# A nanobody against a YhbY family RNA-binding protein

The target is a YhbY family RNA-binding protein from a Clostridiales bacterium.

Target sequence: MELKGKQRAYLRSLANNLDTILYVGKDGITDNIIREANDLLDKRELIKCAVQQNAPLSAKEAIIELCDRTSASPVQTIGRRFTIYRQNEEEPVITLP

Starting nanobody, numbered sequentially along the chain: QVQLQESGGGLVQAGGSLRLSCAASGTTSSINAMGWYRQAPGKERELVAGIPIDGITFYADSVKSRFTISRDNAKNTVYLQMNSLKPEDTAVYYCAALQLRPSAKEYWGQGTQVTVSS

Computed backbone of the complex, before any changes:
């Protein structure tokens, strides 16, 4: 799903106070990380993630790969942190503008 | 569990003003954002204004500059000041609260009717 600029701005404002809940470590984007991301996206729709210092890829690289693998939409990258969004189509919660 | 109670709706002439209030009770510490939605007969519900607990407020283009959302955290209450009202603003206005963790949930008030006569 491609986000419009207003939609991305709204999601960024919602994410501002979220804690990082998914960490990409030394092994990068593994199958286990993808499964965890899918579960979190189903439960929360909007999650904040981070690449750890020892990760083999940057946050900019990670958001692209993880969004591709989970069909999520990139929202924001700041430093080592990145935010992704995926609507739960069975029980949608976040209403985009 | 979060409960929301709207108030302040009513009938007003075009050009007039109304102030909607939404009081939240229950487990309000879990709320990440509150907002106002509206639904006119035969139309889909639309987000009118949103106020994240810490972030930039959002307004639909159709109400920008005329409506102002605000929050009183001490009272767990969100307000929508509606100025320069137009007949097309006529709708049922719903308050909503958004919880994003541990899982995403949305809580709704019962709605309050706003009718703008020409």
């Amino acid at each position: 799903m491609e986000l419009k600029g207003k939609q991305r701005a709204y999601l960024r404002s919602l994410a501002n106070n979220l804690d990082t809940i998914l960490y990409v470590g030394k092994d990068g984007i593994t199958d286990n990380i993808i499964r965890e991301a899918n579960d979190l996206l189903d439960k929360r729709e909007l999650i904040k993630c981070a690449v750890q210092q020892n990760a083999p890829l940057s946050a900019k690289e990670a958001i692209i790969e993880l969004c591709d693998r989970t069909s999520a939409s990139p929202v924001q990258t700041i430093g080592r942190r990145f935010t992704i969004y995926r609507q739960n189509e069975e029980e949608p919660v976040i209403t985009l503008p | 569990q979060v409960q929301l109670q709207e108030s302040g709706g009513g009938l007003v002439q075009a050009g007039g003003s109304l102030r909607l209030s939404c009081a939240a009770s229950g487990t309000t510490s879990s709320i990440n954002a509150m907002g106002w939605y509206r639904q006119a007969p035969g139309k889909e519900r639309e987000l009118v204004a949103g106020i994240p607990i810490d972030g930039i407020t959002f307004y639909a283009d159709s109400v920008k500059s005329r409506f102002t959302i605000s929050r009183d955290n001490a009272k767990n209450t969100v307000y929508l000041q509606m100025n320069s009202l137009k007949p097309e603003d006529t709708a049922v206005y719903y308050c909503a609260a958004l919880q994003l963790r541990p899982s995403a949930k949305e809580y709704w008030g019962q709605g309050t009717q706003v009718t703008v006569s020409s």

All structures and changes in binding described here are computed, not measured in the lab.

## CDR3 and the target's Lys43, Val93 and Ile94

Design 1 makes the mutation E106M in CDR3 and is predicted to bind more tightly than the starting nanobody. The binder's Glu106 rests against the target's Val93, and Met106 keeps the same partner. An uncharged, flexible side chain probably suits the hydrocarbon surface of valine better than a carboxylate does. This design becomes the current lead, the one on which new mutations are made and against which they are judged.

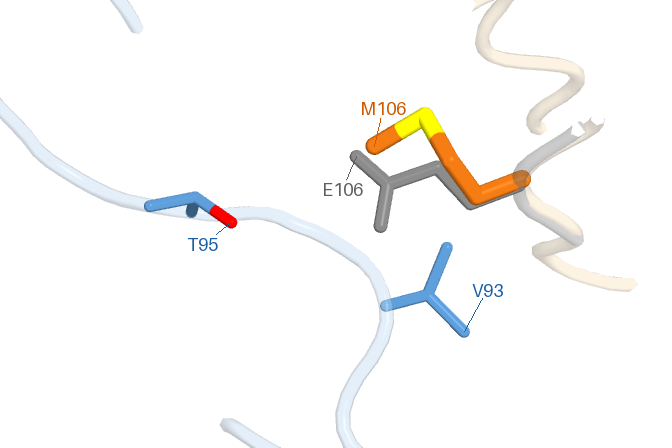
E106M beside the target's Val93 and Thr95, with the old side chain in gray, the new one in orange and target residues in blue. The close-ups each come from a single predicted structure, whose polar contacts are dashed; a bond that most other predictions lack is treated as absent in the text.

With S103E, design 2 leaves predicted binding essentially unchanged. Serine and glutamate both lie against the target's Lys43, and no salt bridge appears despite the opposite charges. Elsewhere, the binder's Asp54 and Leu100 pick up contacts with the target's Asn16 and Leu14, respectively, to no evident benefit. The mutation is not kept.

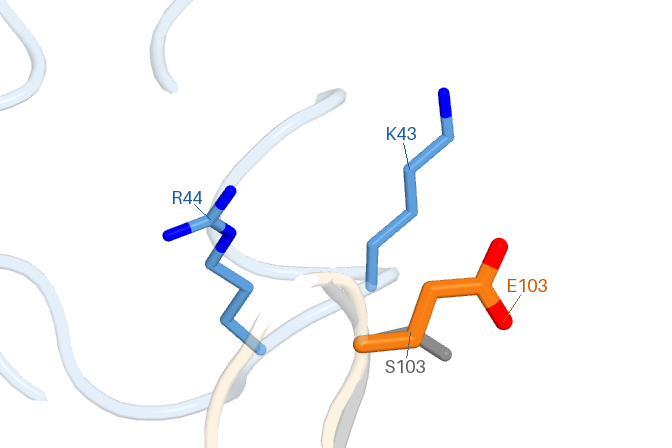
S103E with the target's Lys43 and Arg44.

Design 3 combines G55A and L100R, and it is predicted to bind far more weakly. In the current lead, Gly55 only grazes the target's Ser13 and Asn16, whereas Leu100 nestles against the target's Leu18 and Ile94. The variant cannot be placed reliably on the target, so its contacts are unknown. A charge among nonpolar side chains is a plausible cause, though this design does not separate the two mutations. Both are dropped.

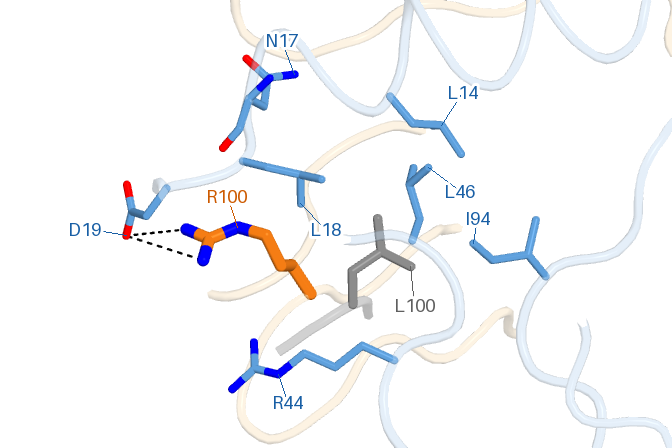
L100R amid target residues including Leu14, Leu18, Arg44 and Ile94.

## CDR2 along the helix from Lys6 to Asn17 of the target

F58W, in design 4, gives a nanobody predicted to bind more weakly. The binder's Phe58 touches the target's Lys6, Tyr10 and Pro97; tryptophan retains the latter two but loses Lys6. The larger ring system may fit this spot less well, and its extra surface finds no new partner. Phe58 stays.

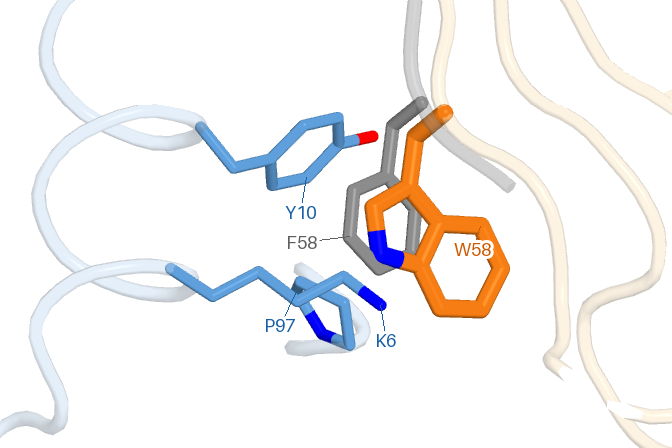
F58W with the target's Lys6, Tyr10 and Pro97.

Design 5 carries D54G and P102G and is predicted to bind about as tightly as the current lead. The binder's Asp54 has a backbone hydrogen bond with the target's Asn16 and leans on its Asn17, while Gly54 merely brushes Asn16. In CDR3, Gly102 preserves the backbone hydrogen bond that Pro102 makes to the target's Arg44. Neither original side chain seems essential, but the glycines are not carried forward.

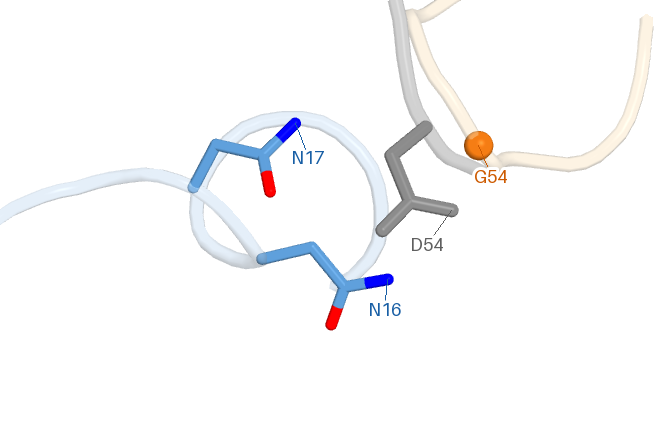
D54G beside the target's Asn16 and Asn17.

## Side chains and backbone in the middle of CDR3

Design 6 introduces L100P and is predicted to bind much more weakly. The binder's Leu100 contacts the target's Leu18 and Ile94, and with proline there is no dependable bound arrangement to inspect. Proline has less reach and also restricts the backbone, so lost packing, a distorted loop or both could be responsible. Leucine is retained, and this single mutation shows that the position is sensitive in its own right.

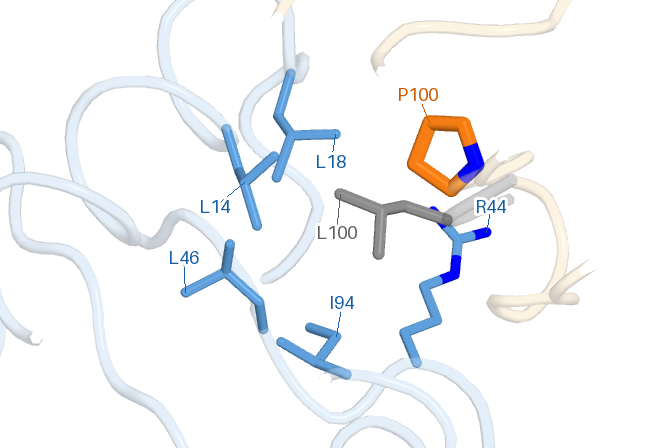
L100P laid onto the earlier design's pose, near the target's Leu14, Leu18 and Ile94.

After A104L, design 7 is predicted to bind far more weakly. The binder's Ala104 lies against the target's Arg44 and Val93, and its backbone hydrogen bonds to the backbone of the target's Lys43. No trustworthy pose emerges with leucine. Two main chains this close together probably leave little room for a bulky side chain, even a hydrophobic one. Alanine stays.

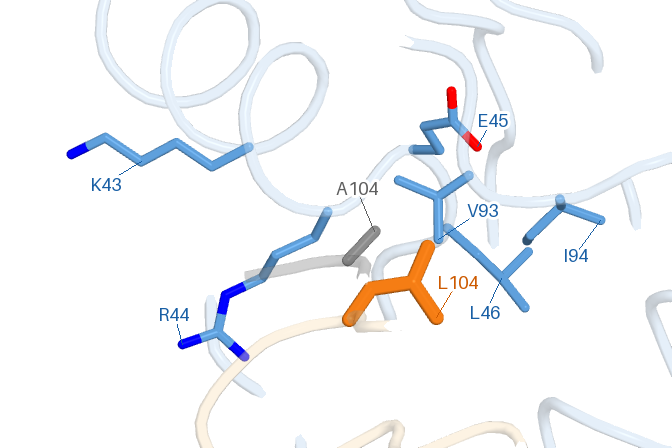
A104L among target residues including Lys43, Arg44 and Val93.

Design 8 pairs S103R with A104P and is predicted to bind more weakly. The binder's Arg103 brings a positive charge close to the target's positive Lys43. Its neighbor Pro104 still touches the target's Arg44 and Val93 but loses the backbone hydrogen bond to Lys43, consistent with proline having no amide hydrogen to donate. Either change could outweigh the new contacts from the binder's Pro52 and Leu100 to the target's Tyr10 and Leu14. Neither mutation is kept.

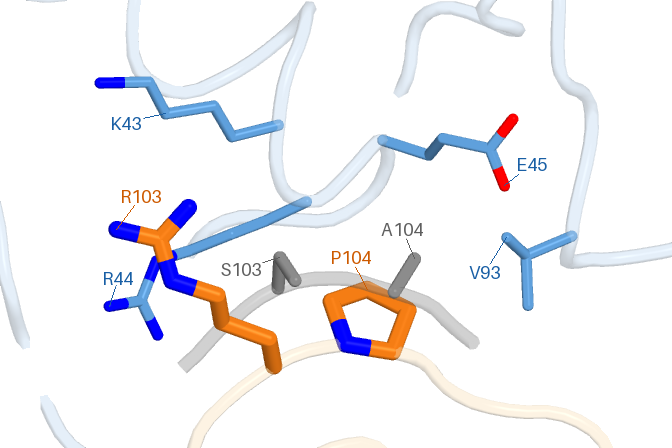
S103R and A104P with the target's Lys43, Arg44, Glu45 and Val93.

## Where CDR2 and CDR3 meet the target's charged residues

F58Y and Y59F together, in design 9, make little difference to predicted binding. The binder's Tyr58 meets the same target residues as phenylalanine: Lys6, Tyr10 and Pro97. The backbone hydrogen bond from binder position 59 to the target's Lys6 disappears, while framework Tyr37 gains a hydrogen bond to the target's Thr95. The loss and gain may offset each other, and the current lead stands.

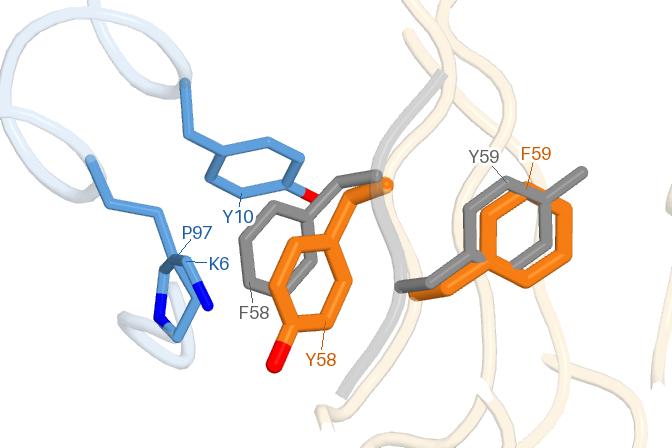
F58Y and Y59F beside the target's Lys6, Tyr10 and Pro97.

Design 10, with I56G and S103P, is predicted to bind more weakly. Binder position 56 loses its backbone hydrogen bond to the target's Ser13, and position 103 comes away from the target's Lys43. The effects spread: the binder's Pro102 now touches the target's Arg44 without hydrogen bonding to it, and its Phe58 trades the target's Lys6 for Ser13. Glycine loosens a backbone and proline constrains it, so either loop may have changed shape. Both mutations are discarded.

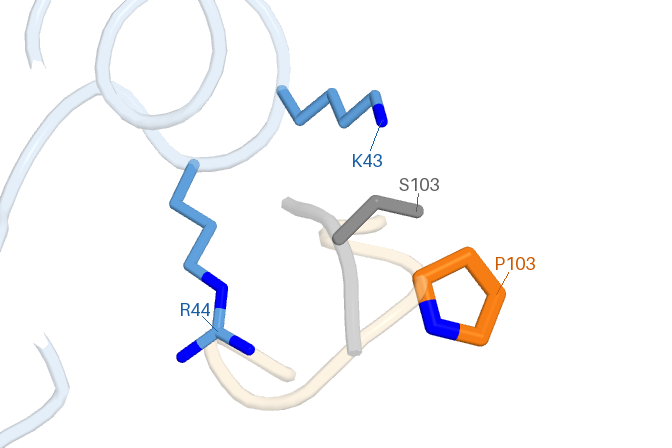
S103P with the target's Lys43 and Arg44.

The mutations in design 11 are L98Y and S103Q, and it is predicted to bind far more weakly. In the current lead, Leu98 sits against the target's Leu14 and Ile94, and Ser103 against the target's Lys43. The variant has no reliable placement. Since position 103 tolerates glutamate, which resembles glutamine in size, suspicion falls on the bulky tyrosine at 98, although it is not tested alone. The pair is set aside.

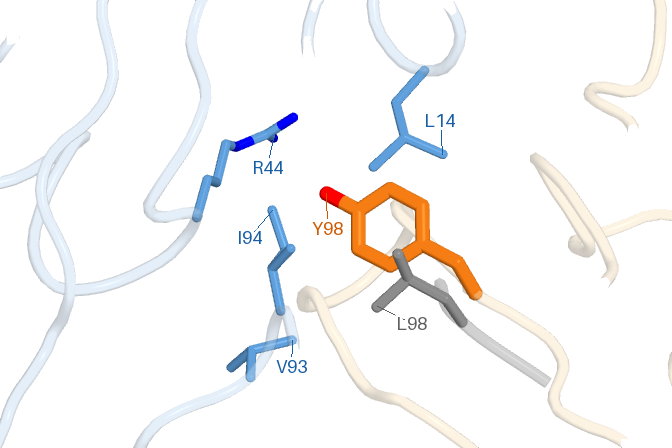
L98Y near the target's Leu14, Arg44, Val93 and Ile94.

Design 12 makes R101A and is predicted to bind more tightly. The binder's Arg101 forms a salt bridge with the target's Asp19, whereas Ala101 only skims the target's Arg44. Next door, the binder's Leu100 gains contact with the target's Leu14. Removing the long side chain may help the loop settle, but that same contact appears in designs 2 and 8 without a net gain, so it is not a full explanation. A salt bridge in a model is evidently not always worth preserving. This design becomes the current lead.

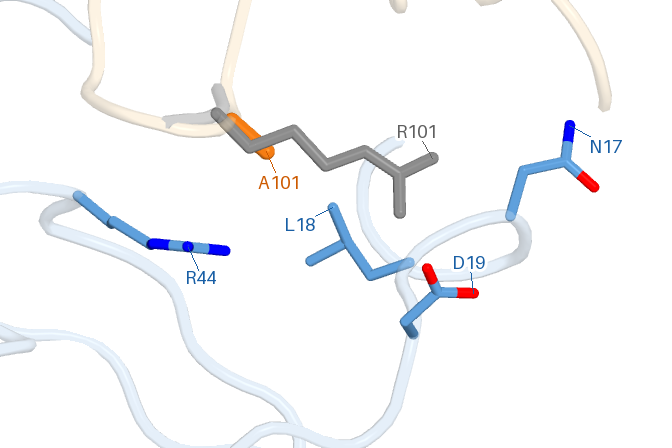
R101A with the target's Asn17, Leu18, Asp19 and Arg44.

Carrying F58L and K105G, design 13 is predicted to bind more weakly. In the current lead, Phe58 now contacts the target's Ala9 and Tyr10; leucine contacts Tyr10 and Pro97 instead. Framework Leu47 shifts from the target's Pro97 to Thr95, and the binder's Leu100 loses the target's Leu14. Binder position 105 hardly reaches the target's Val93 in either form, but glycine could still unsettle CDR3, so the cause remains open. Neither mutation goes forward.

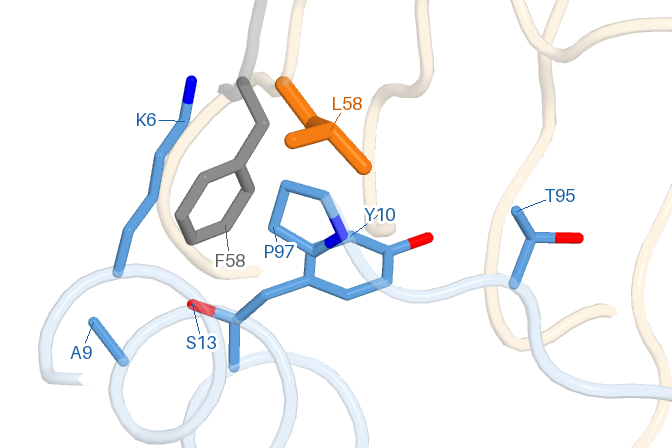
F58L among target residues including Ala9, Tyr10 and Pro97.

Design 14 brings together S29L and S103V, and it is predicted to bind more tightly. Binder position 29, in CDR1, has no consistent contact with the target before or after, and the binder's Val103 touches the target's Lys43 less than serine does. The contacts do not explain the gain or reveal which mutation supplies it. Both join E106M and R101A in the current lead.

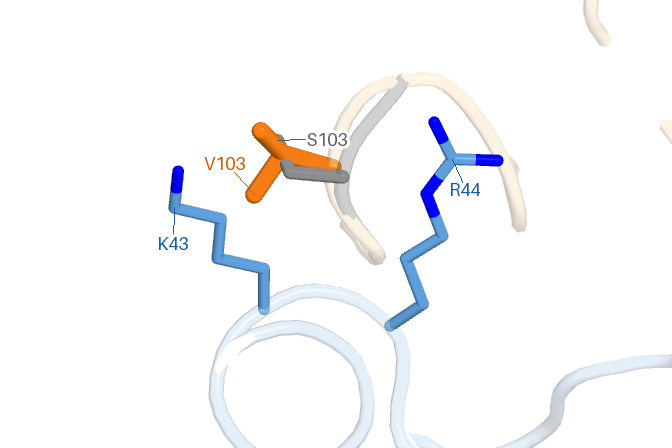
S103V beside the target's Lys43 and Arg44.

## The surface around the target's Tyr10 and Leu14

With L98W, design 15 is predicted to bind much more weakly. The binder's Leu98 spans the target's Leu14 and Ile94, and the tryptophan variant yields no credible pose. Tryptophan is largely hydrophobic, so the likely problem is shape: its broad, rigid rings may not fit where leucine does. The mutation is rejected.

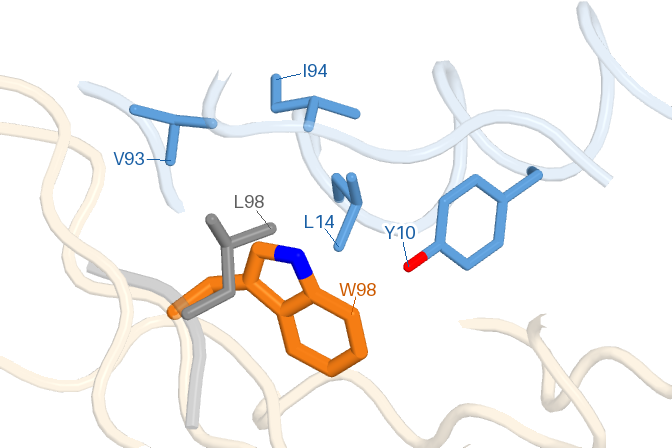
L98W with the target's Tyr10, Leu14, Val93 and Ile94.

A33N and F58I give design 16, which is predicted to bind more tightly. In CDR1, Ala33 scarcely reaches the target's Leu14, while the longer Asn33 rests against it. The binder's Ile58 keeps phenylalanine's contact with the target's Tyr10 and exchanges the target's Ala9 for Lys6. The binder's Val103 also closes on the target's Lys43. Fuller coverage of Leu14 or a better fit along the helix could account for the gain, and the two cannot be told apart here. Both mutations enter the current lead.

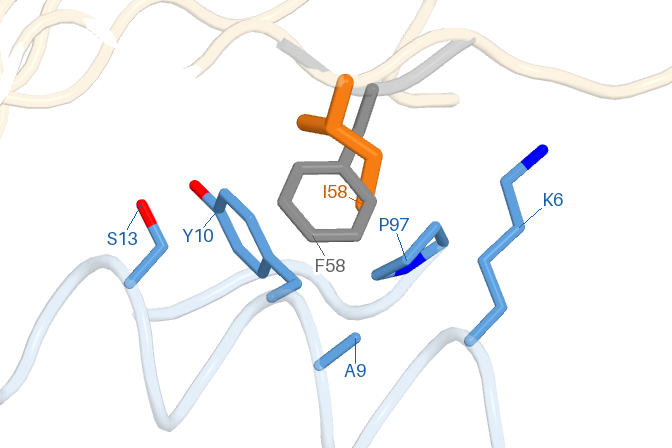
F58I among target residues including Lys6, Ala9 and Tyr10.

Design 17 applies N33V and L98K and is predicted to bind far more weakly. The binder's Asn33 and Leu98 both touch the target's Leu14, with Leu98 also reaching the target's Ile94. The variant's position on the target is too uncertain to read contacts from. Burying lysine's charge on this nonpolar patch would probably be costly, though the valine may contribute too. The current lead is unchanged.

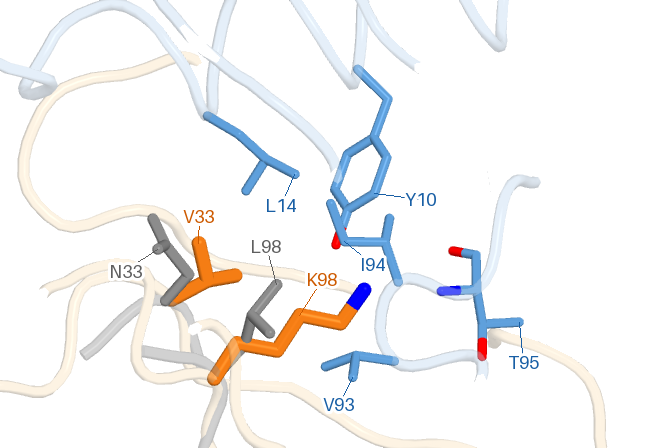
N33V and L98K laid onto the earlier design's pose, near the target's Tyr10, Leu14 and Ile94.

With P52Q and I56R in CDR2, design 18 is predicted to bind much more weakly. The binder's Pro52 lies against the target's Ser13 and Leu14, while its Ile56 makes only glancing contact with the target's Ser13 and Asn16. No dependable complex is available for comparison. Losing the compact proline could disturb both packing and loop shape, but the arginine cannot be ruled out. Both mutations are dropped.

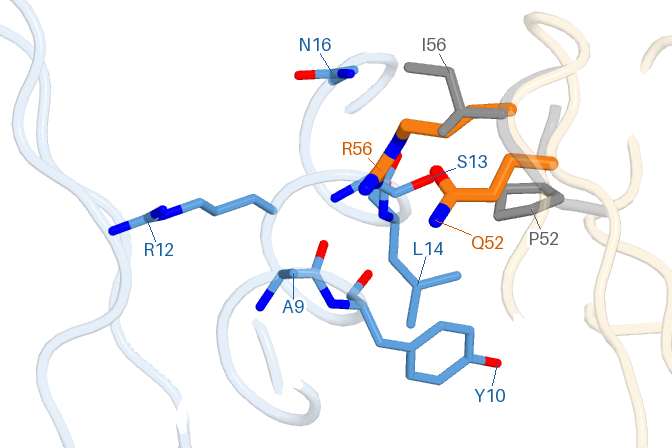
P52Q and I56R laid onto the earlier design's pose, near the target's Arg12, Ser13, Leu14 and Asn16.

Design 19 makes L98V and is predicted to bind far more weakly. The shorter valine gives up the target's Leu14 and Ile94 and only brushes its Tyr10. The binder's Pro52 also loses the target's Leu14, and its Ile58 and Tyr59 let go of the target's Lys6. New hydrogen bonds from the binder's Tyr37 and Asp54 to the target's Tyr10 and Asn17 do not compensate. Leucine's reach seems to help seat the wider interface, so even a conservative swap matters. Leu98 stays.

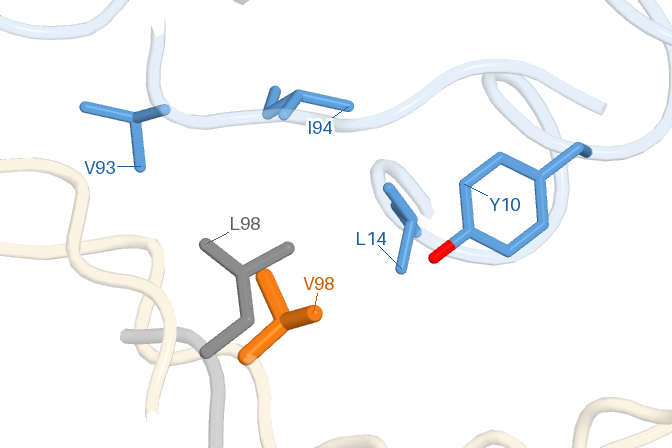
L98V with the target's Tyr10, Leu14, Val93 and Ile94.

## The interface as a whole

Design 16 is the best overall. It carries S29L, A33N, F58I, R101A, S103V and E106M, and is predicted to bind far more tightly than the starting nanobody, with a confidently modelled interface.

Final sequence: QVQLQESGGGLVQAGGSLRLSCAASGTTLSINNMGWYRQAPGKERELVAGIPIDGITIYADSVKSRFTISRDNAKNTVYLQMNSLKPEDTAVYYCAALQLAPVAKMYWGQGTQVTVSS

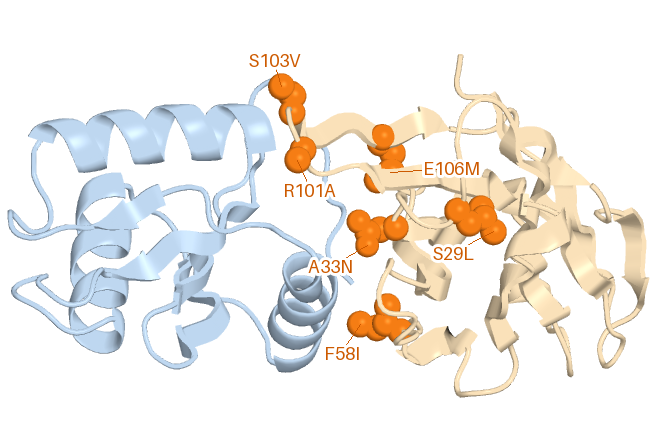
The final complex, with the target in pale blue, the binder in pale orange and side chains that differ from the start as orange spheres.

The predictions favor, above all, a well-fitted nonpolar cover for the target's Leu14, Leu18 and Ile94. The binder's Leu98 and Leu100 supply it, with its Pro52 and Asn33 also touching Leu14. Every design that replaces either leucine is predicted to bind far more weakly, which argues against aromatic, shorter or charged residues at 98 and against proline or arginine at 100.

Along the rest of CDR3, the predictions favor keeping the backbone hydrogen bonds from binder positions 102 and 104 to the target's Arg44 and Lys43. That means a small alanine at 104 and caution about adding proline at 103 or 104. Position 103 accepts serine, glutamate or valine, while a positive charge there is suspect. Alanine is preferred to arginine at 101, and methionine to glutamate at 106, opposite the target's Val93.

Against the target's Tyr10, the predictions favor isoleucine, phenylalanine or tyrosine at binder position 58 over tryptophan. Leucine is doubtful, though like isoleucine and tyrosine it is only tested alongside another mutation. In the final model, framework Tyr37 and Leu47 extend the packing to the target's Thr95 and Pro97. Polar contacts complete the interface: the binder's Asp54 hydrogen bonds to the target's Ser13 and Asn16, while its Tyr59 backbone and negatively charged Asp61 engage the target's Lys6.